# Shaping a minibinder for a DUF1905 protein

The target is a bacterial DUF1905 domain-containing protein, possibly just one domain of it.

Target sequence: MDAFEIKLKGKVWLYTGGKSSWHFVMLPKGKSRDLRNFFAGMERGFGSLPVEVTIGKTTWRTSIFPDSKEGAYLLPLKAAVRKSEKIEAGDNVSFLLKILV

Our 92-residue minibinder starts as: MDKEVKKKAKKLFRVFLELGPDDFFGSEEMDNAVDELIKAVKESNLSKEEKEEILKILGKEGGINEALQKLITLLKLDEDDPEVKKVKEYLQ

Backbone model:
Amino acid sequence: MDAFEIKLKGKVWLYTGGKSSWHFVMLPKGKSRDLRNFFAGMERGFGSLPVEVTIGKTTWRTSIFPDSKEGAYLLPLKAAVRKSEKIEAGDNVSFLLKILV
Amino acid sequence: MDKEVKKKAKKLFRVFLELGPDDFFGSEEMDNAVDELIKAVKESNLSKEEKEEILKILGKEGGINEALQKLITLLKLDEDDPEVKKVKEYLQ
Repeated sequence: MDAFEIKLKGKVWLYTGGKSSWHFVMLPKGKSRDLRNFFAGMERGFGSLPVEVTIGKTTWRTSIFPDSKEGAYLLPLKAAVRKSEKIEAGDNVSFLLKILV
Repeated sequence: MDKEVKKKAKKLFRVFLELGPDDFFGSEEMDNAVDELIKAVKESNLSKEEKEEILKILGKEGGINEALQKLITLLKLDEDDPEVKKVKEYLQ
């Protein structure tokens, strides 16, 4: 099955809630709407879509998650990926997103 | 059957505590634990309304942290359980 691939850019945000924090990139609202509509019925837990992501030289599998307040998907950035690609909150990153449904 | 639902919910929380937020969200461990919980809910003796509400949370678009907090309430998990307390602390 050919994957749905898109090249995107986004700012890395840090969410801090209570004693936890995590890093993510928010996908543009328009692209998020397109993905939601195109892959309706194929979602996994918490409305997520499985993806393969490439930033720089690093490719990994994760999921994007809908944020209903913003109408956008969030892409979590694992600690290992951030260390490998030297990514910090506030940075702008370019990434290739491949939907694996 | 309610016992199995609670077991799978606690497994999901344990995965969260073991991996931490940066590695939990989007992990295969999270996906597998959620799939097992969904199956347990569908096979449970919970009421139709309880199943629908839980499955909506597990499959709804929205804040995943809020969803995890709602599961503690809906599944009537023991709030004195150390794992439940730790998850609540992380999510607040």

The site spans strands and loops of the target. Trp22, Phe46, Phe65 and Pro76 offer nonpolar surface, while Lys19, Arg36, Arg44 and Arg82 supply positive charge. All structures and binding effects here are computed, not measured in a lab.

Each round makes changes to the best binder so far, the incumbent. A change such as D22Y always refers to a binder position.

Round 1. D22Y and D35E replace two aspartates. Asp22 touches target Trp22 and His23 and forms a salt bridge with Arg82, while Asp35 pairs with target Arg44. Relative to the incumbent, these changes make a poorer predicted binder. Tyr22 reaches further across the target and hydrogen-bonds to Arg82, but Glu35 finds no steady partner. The extra packing probably fails to repay the lost salt bridges.

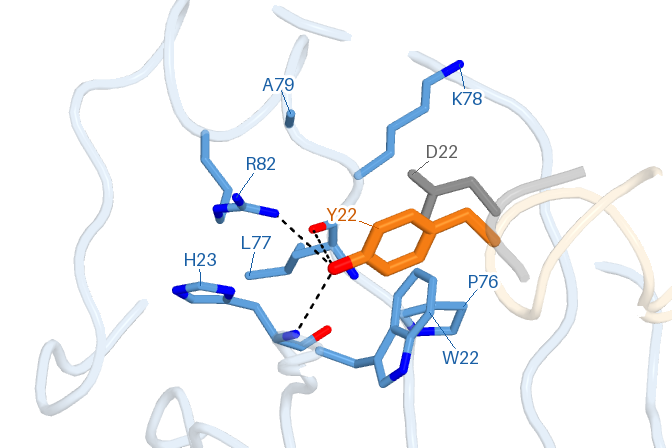
D22Y, with the old side chain (gray) overlaid on the new (orange), beside target residues (blue) including Trp22, His23 and Arg82. These views use one predicted model apiece and draw its polar contacts as dashes; some don't hold up in repeat predictions, and the text doesn't count them.

Round 2. F25I, G26L and E89D come together. Phe25 rests on target Trp22 and Pro76, Gly26 grazes the target strand around Thr62, and Glu89 pairs with target Lys19. The modelled interface afterward is plausibly much less stable. No reliable pose emerges, so there are no contacts to explain the loss.

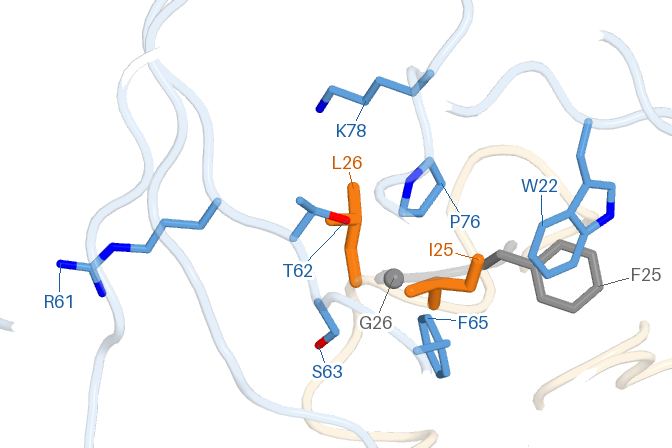
F25I and G26L near target Trp22, Thr62, Phe65 and Pro76.

Round 3. D22Y, M30W and G59Y add aromatic rings. They replace the partner of target Arg82, a methionine against target Phe65, and a glycine skimming target Phe46 and Gly47. So here's the deal with this variant: it is predicted to bind far worse. It cannot be placed on the target with confidence, so crowding is only a guess.

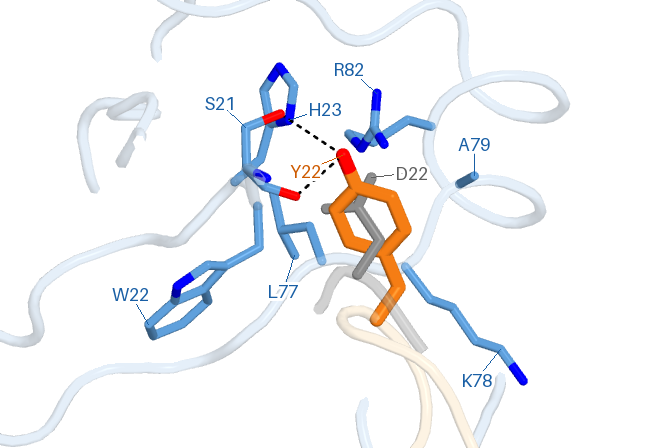
D22Y among target Trp22, His23, Lys78 and Arg82.

Round 4. F25M swaps the ring lying on target Trp22 and Pro76, and K60Q replaces a lysine that brushes target Phe46, Gly47 and Pro66. This binder is expected to bind far more avidly than the incumbent, and both changes carry forward. Met25 keeps the old partners and adds target Phe65, while binder Asp31 gains a hydrogen bond to target Ser63. Gln60 only grazes target Phe46. Flexible methionine may fit between the target's rings better than phenylalanine, though neither change is tested alone.

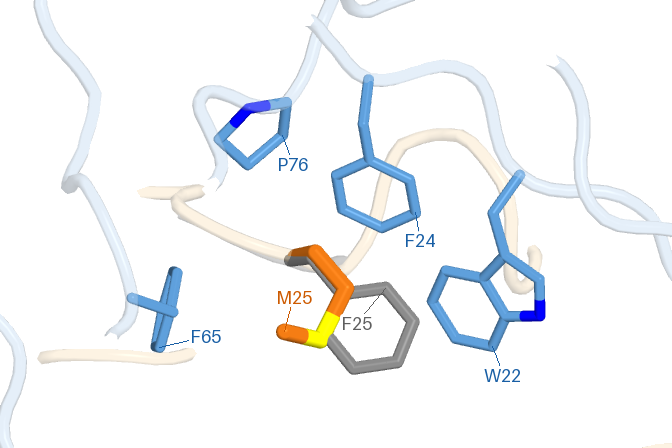
F25M with target Trp22, Phe24, Phe65 and Pro76.

Round 5. Next are D22W, L58K and G59Y. Asp22 holds target His23 and Arg82, Leu58 shares a backbone hydrogen bond with target Phe46, and Gly59 sits alongside. Predicted binding deteriorates sharply. Tyr59 packs against target Trp22, Phe65 and their neighbors, but Trp22 and Lys58 on the binder hardly engage, and binder Glu61 and Gly62 lose contacts. As in round 1, new packing seems a poor trade for established polar bonds.

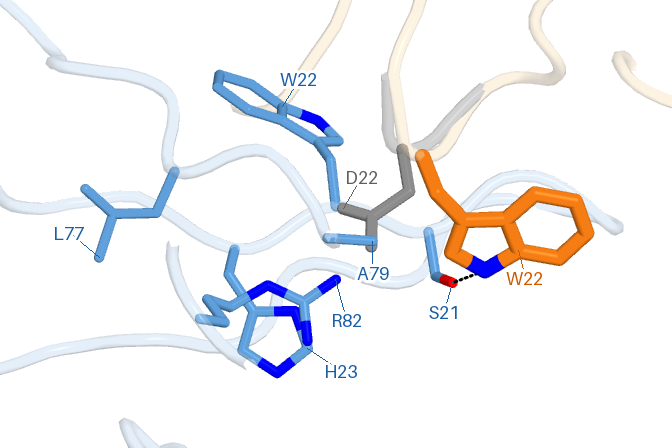
D22W beside target Ser21, Trp22, His23 and Arg82.

Round 6. G26Y, E89D and Q92S alter a glycine whose backbone bonds to target Thr62, a glutamate now just brushing target Lys19, and a glutamine backbone-bonded to target Gly18. The thing to know about this set is that it greatly weakens the predicted interaction. There is no trustworthy pose to inspect. Round 2 also replaces Gly26 and includes E89D, so either could be responsible.

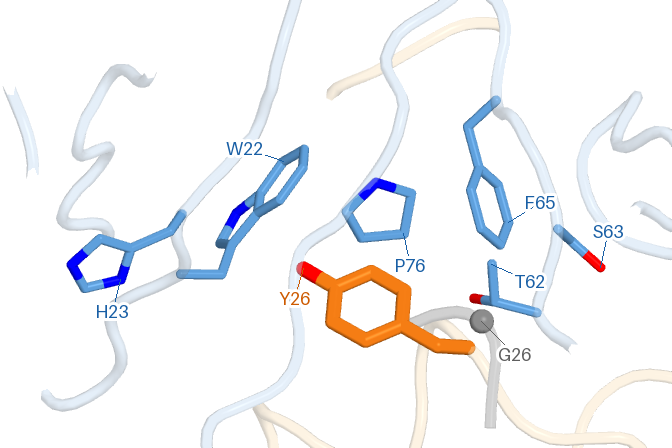
G26Y near target Trp22, Thr62, Ser63 and Phe65.

Round 7. The changes are M30I, E61T and N65W. Met30 lies against target Phe46 and Phe65, Glu61 meets target Arg36 and Pro66, and Asn65 has no regular partner. Compared with the incumbent, the result is a much poorer binder in the prediction. Ile30 loses steady contact, Thr61 keeps only target Pro66, and Trp65 merely skims target Ser20. One possible cause is that shorter, branched isoleucine lacks methionine's reach.

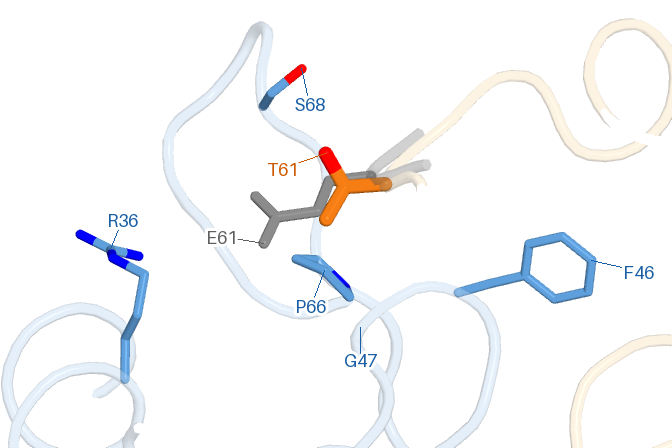
E61T with target Arg36, Pro66 and Ser68.

Round 8. D23I removes a side chain bonded to the backbone of target Ala79, while I57Y and G59L enlarge residues in light contact with target Phe46. The computed interface is plausibly far less stable. Ile23 has no steady partner, Tyr57 and Leu59 stay marginal, and binder Glu61 parts from target Arg36. The design appears to give up polar bonds without gaining packing.

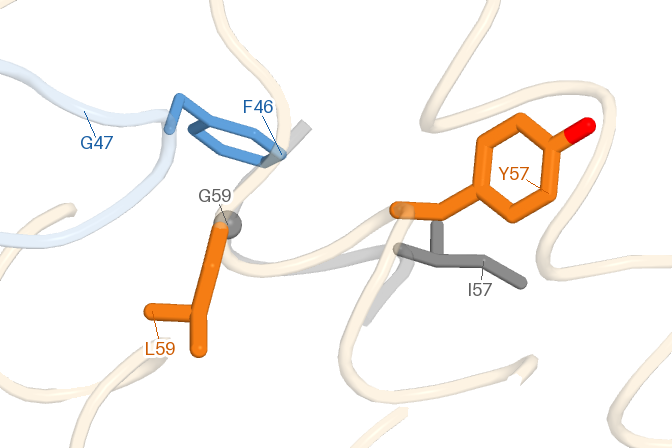
G59L and I57Y beside target Phe46 and Gly47.

Round 9. V34M lengthens a helix residue that just reaches target Gly45 and Phe46. Here's the deal: predicted binding is about the same, and the incumbent stays. Met34 does settle against both target residues, which suggests that closer packing here adds little.

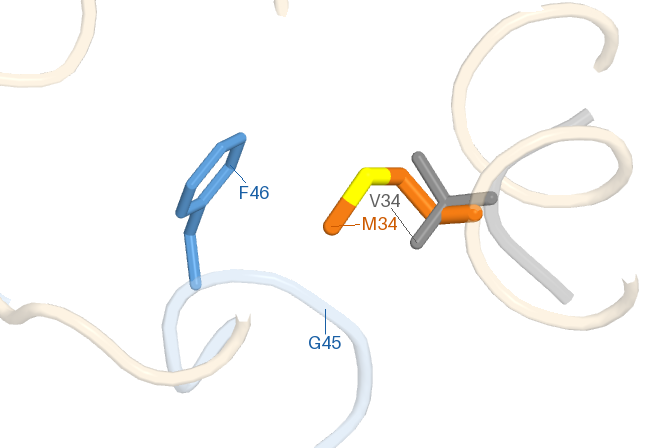
V34M next to target Gly45 and Phe46.

Round 10. M25F restores the ring beside target Trp22, Phe65 and Pro76, D35E lengthens the partner of target Arg44, and L58V shortens the residue backbone-bonded to target Phe46. This binder is expected to bind much less avidly than the incumbent. Phe25 and Val58 keep those contacts, but Glu35 loses the salt bridge, and hydrogen bonds to target Thr62 and Ser63 disappear. Glutamate also misses its partner in round 1, suggesting that length matters at position 35 as well as charge.

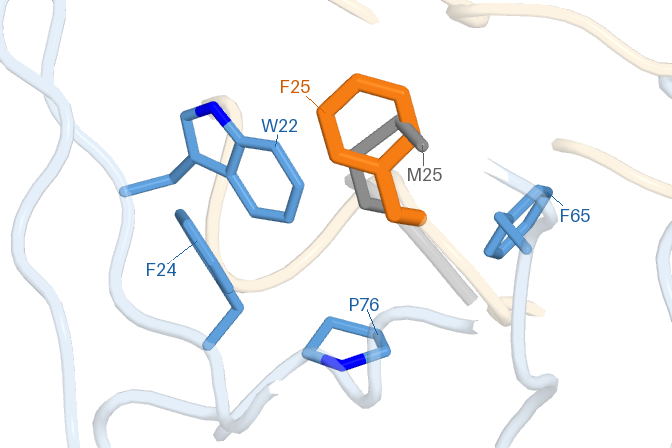
M25F among target Trp22, Phe24, Phe65 and Pro76.

Round 11. G59S, G62V and I64L follow. Gly59 skims target Phe46 and Gly47, Gly62 bonds to the backbone of target Pro66, and Ile64 leans on target Phe46. Modelled binding deteriorates badly. Ser59 gains a backbone bond to target Gly47, but Val62 disengages, Leu64 loosens, and links to target Arg36, Thr62 and Ser63 vanish. The binder loop may need a backbone shape that glycine adopts most easily at position 62.

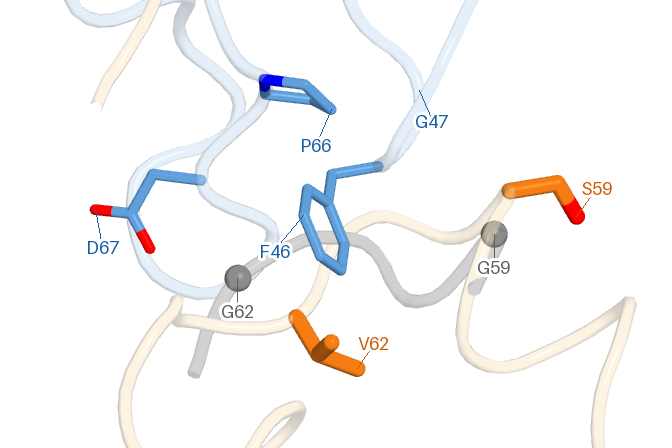
G59S and G62V with target Phe46, Gly47, Pro66 and Asp67.

Round 12. G59W, E61K and Y90E replace the glycine near target Phe46 and Gly47, the glutamate on target Arg36 and Pro66, and a tyrosine against target Ser20. What to know about this trio is that it strengthens the predicted interaction, making a new incumbent. Trp59 lies along target Glu43, Arg44, Gly45 and Gly47. Lys61 gives up the salt bridge but keeps target Pro66 and adds a backbone bond to target Ser68, while Glu90 makes only glancing contact. Tryptophan's broad face may suit this glycine-rich target loop, although the credit cannot be divided.

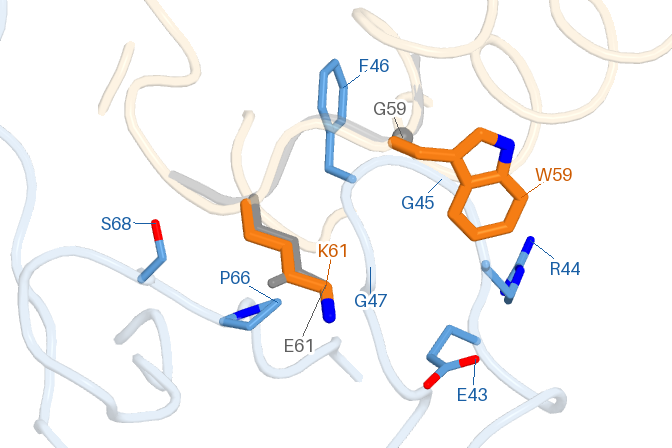
E61K and G59W alongside target Glu43 through Gly47, Pro66 and Ser68.

Round 13. L58I moves a branch point in the residue whose backbone bonds to target Phe46. Against the incumbent, it makes a far poorer predicted binder. That bond survives, but binder Asp31, Val34 and Trp59 lose contacts with target Ser63, Phe46 and Gly47, respectively. Branching next to the backbone, shared by valine in round 10, may shift how this helix sits.

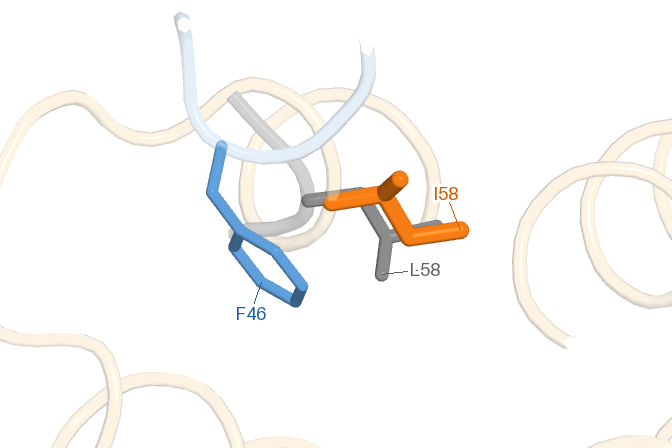
L58I beside target Phe46.

Round 14. A67V enlarges an alanine resting on target Phe46, and E90H replaces the glutamate brushing target Gly17, Lys19 and Ser20. The modelled interface is plausibly much less stable. Both positions keep similar contacts, yet binder Asp31, Asp35 and Lys61 lose their bonds to target Ser63, Arg44 and Ser68. Valine might wedge the surfaces apart, though histidine could also contribute.

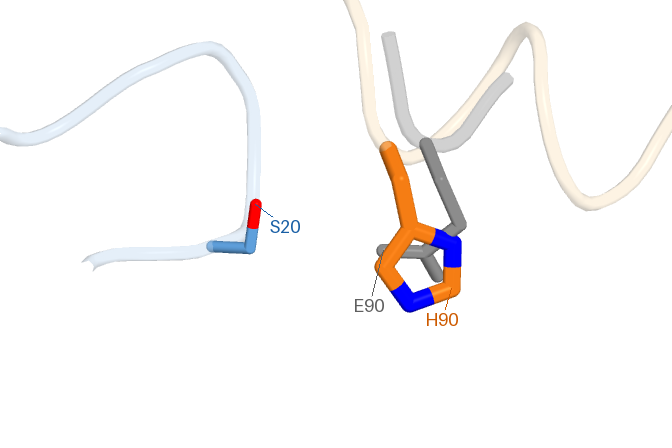
E90H near target Ser20.

Round 15. D31Y replaces the aspartate that lies against target Arg44 and hydrogen-bonds to target Ser63. The deal with this variant is that its computed binding is far worse. Tyr31 keeps both contacts and adds a bond to target Ser48, but binder Trp59 loses target Gly45, and binder Gln92 loses a backbone bond to target Lys19. A small negative side chain probably suits the neighboring arginine better than a bulky neutral one.

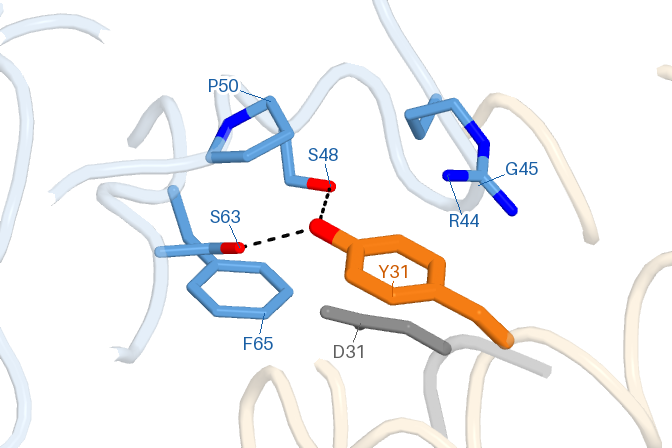
D31Y with target Arg44, Ser48 and Ser63.

Round 16. P21M replaces a loop proline nestled against target Ser20 and Trp22. The binder is expected to bind more avidly than the incumbent, and the change is kept. Met21 retains both partners and adds target Ser21. Binder Asp22 now rests on target Trp22, and binder Asn65 bonds to the backbone of target Ser20. A longer side chain and freer backbone may let the loop fit more closely.

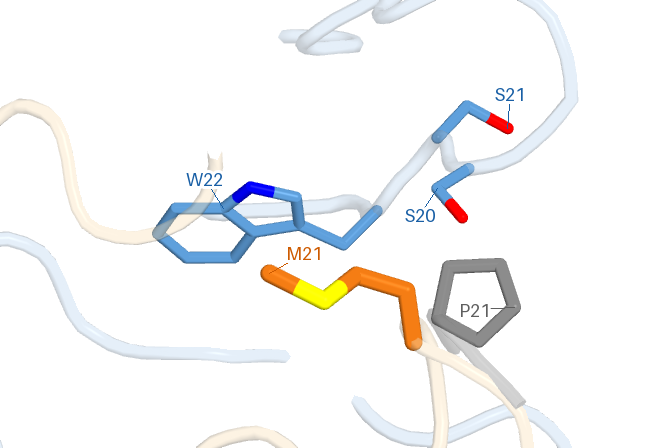
P21M beside target Ser20, Ser21 and Trp22.

The best design overall comes from round 16 and carries P21M, F25M, G59W, K60Q, E61K and Y90E. Its interface is confidently modelled, and its predicted binding is far better than the starting design's.

Final sequence: MDKEVKKKAKKLFRVFLELGMDDFMGSEEMDNAVDELIKAVKESNLSKEEKEEILKILWQKGGINEALQKLITLLKLDEDDPEVKKVKEELQ

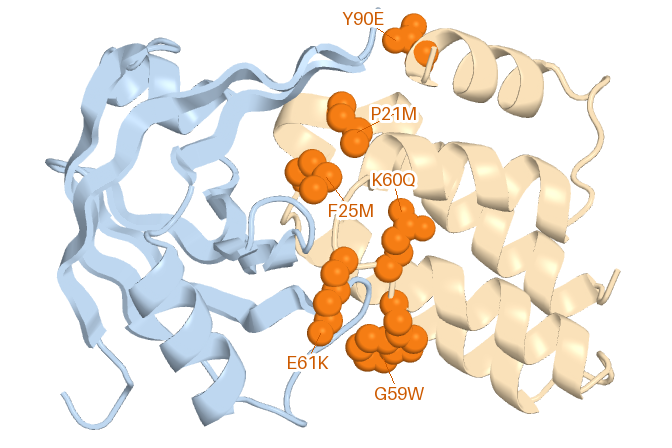
The final complex, with the target pale blue, the binder pale orange and side chains that differ from the start as orange spheres.

So what does this target want? The predictions favor flexible nonpolar side chains around its rings, with binder Met21 and Met25 on target Trp22, and binder Met25 and Met30 on target Phe65. Binder Met30, Val34, Ile64 and Ala67 gather around target Phe46, and leucine is preferred to isoleucine at position 58. Tryptophan at 59 covers the adjoining target loop, although it is only tested alongside Lys61 and Glu90.

For the polar contacts, the predictions favor short acids: binder Asp22 facing target Arg82, and binder Asp31 and Asp35 facing target Arg44. The salt bridge to target Arg36 appears dispensable. They argue against tyrosine at 31 and, less certainly because the changes come in groups, against aromatics at 22, glutamate at 35, valine at 67 and replacing binder Gly26 or Gly62. Added bulk tends to pay off in these models only when the surrounding hydrogen bonds and aspartate salt bridges survive.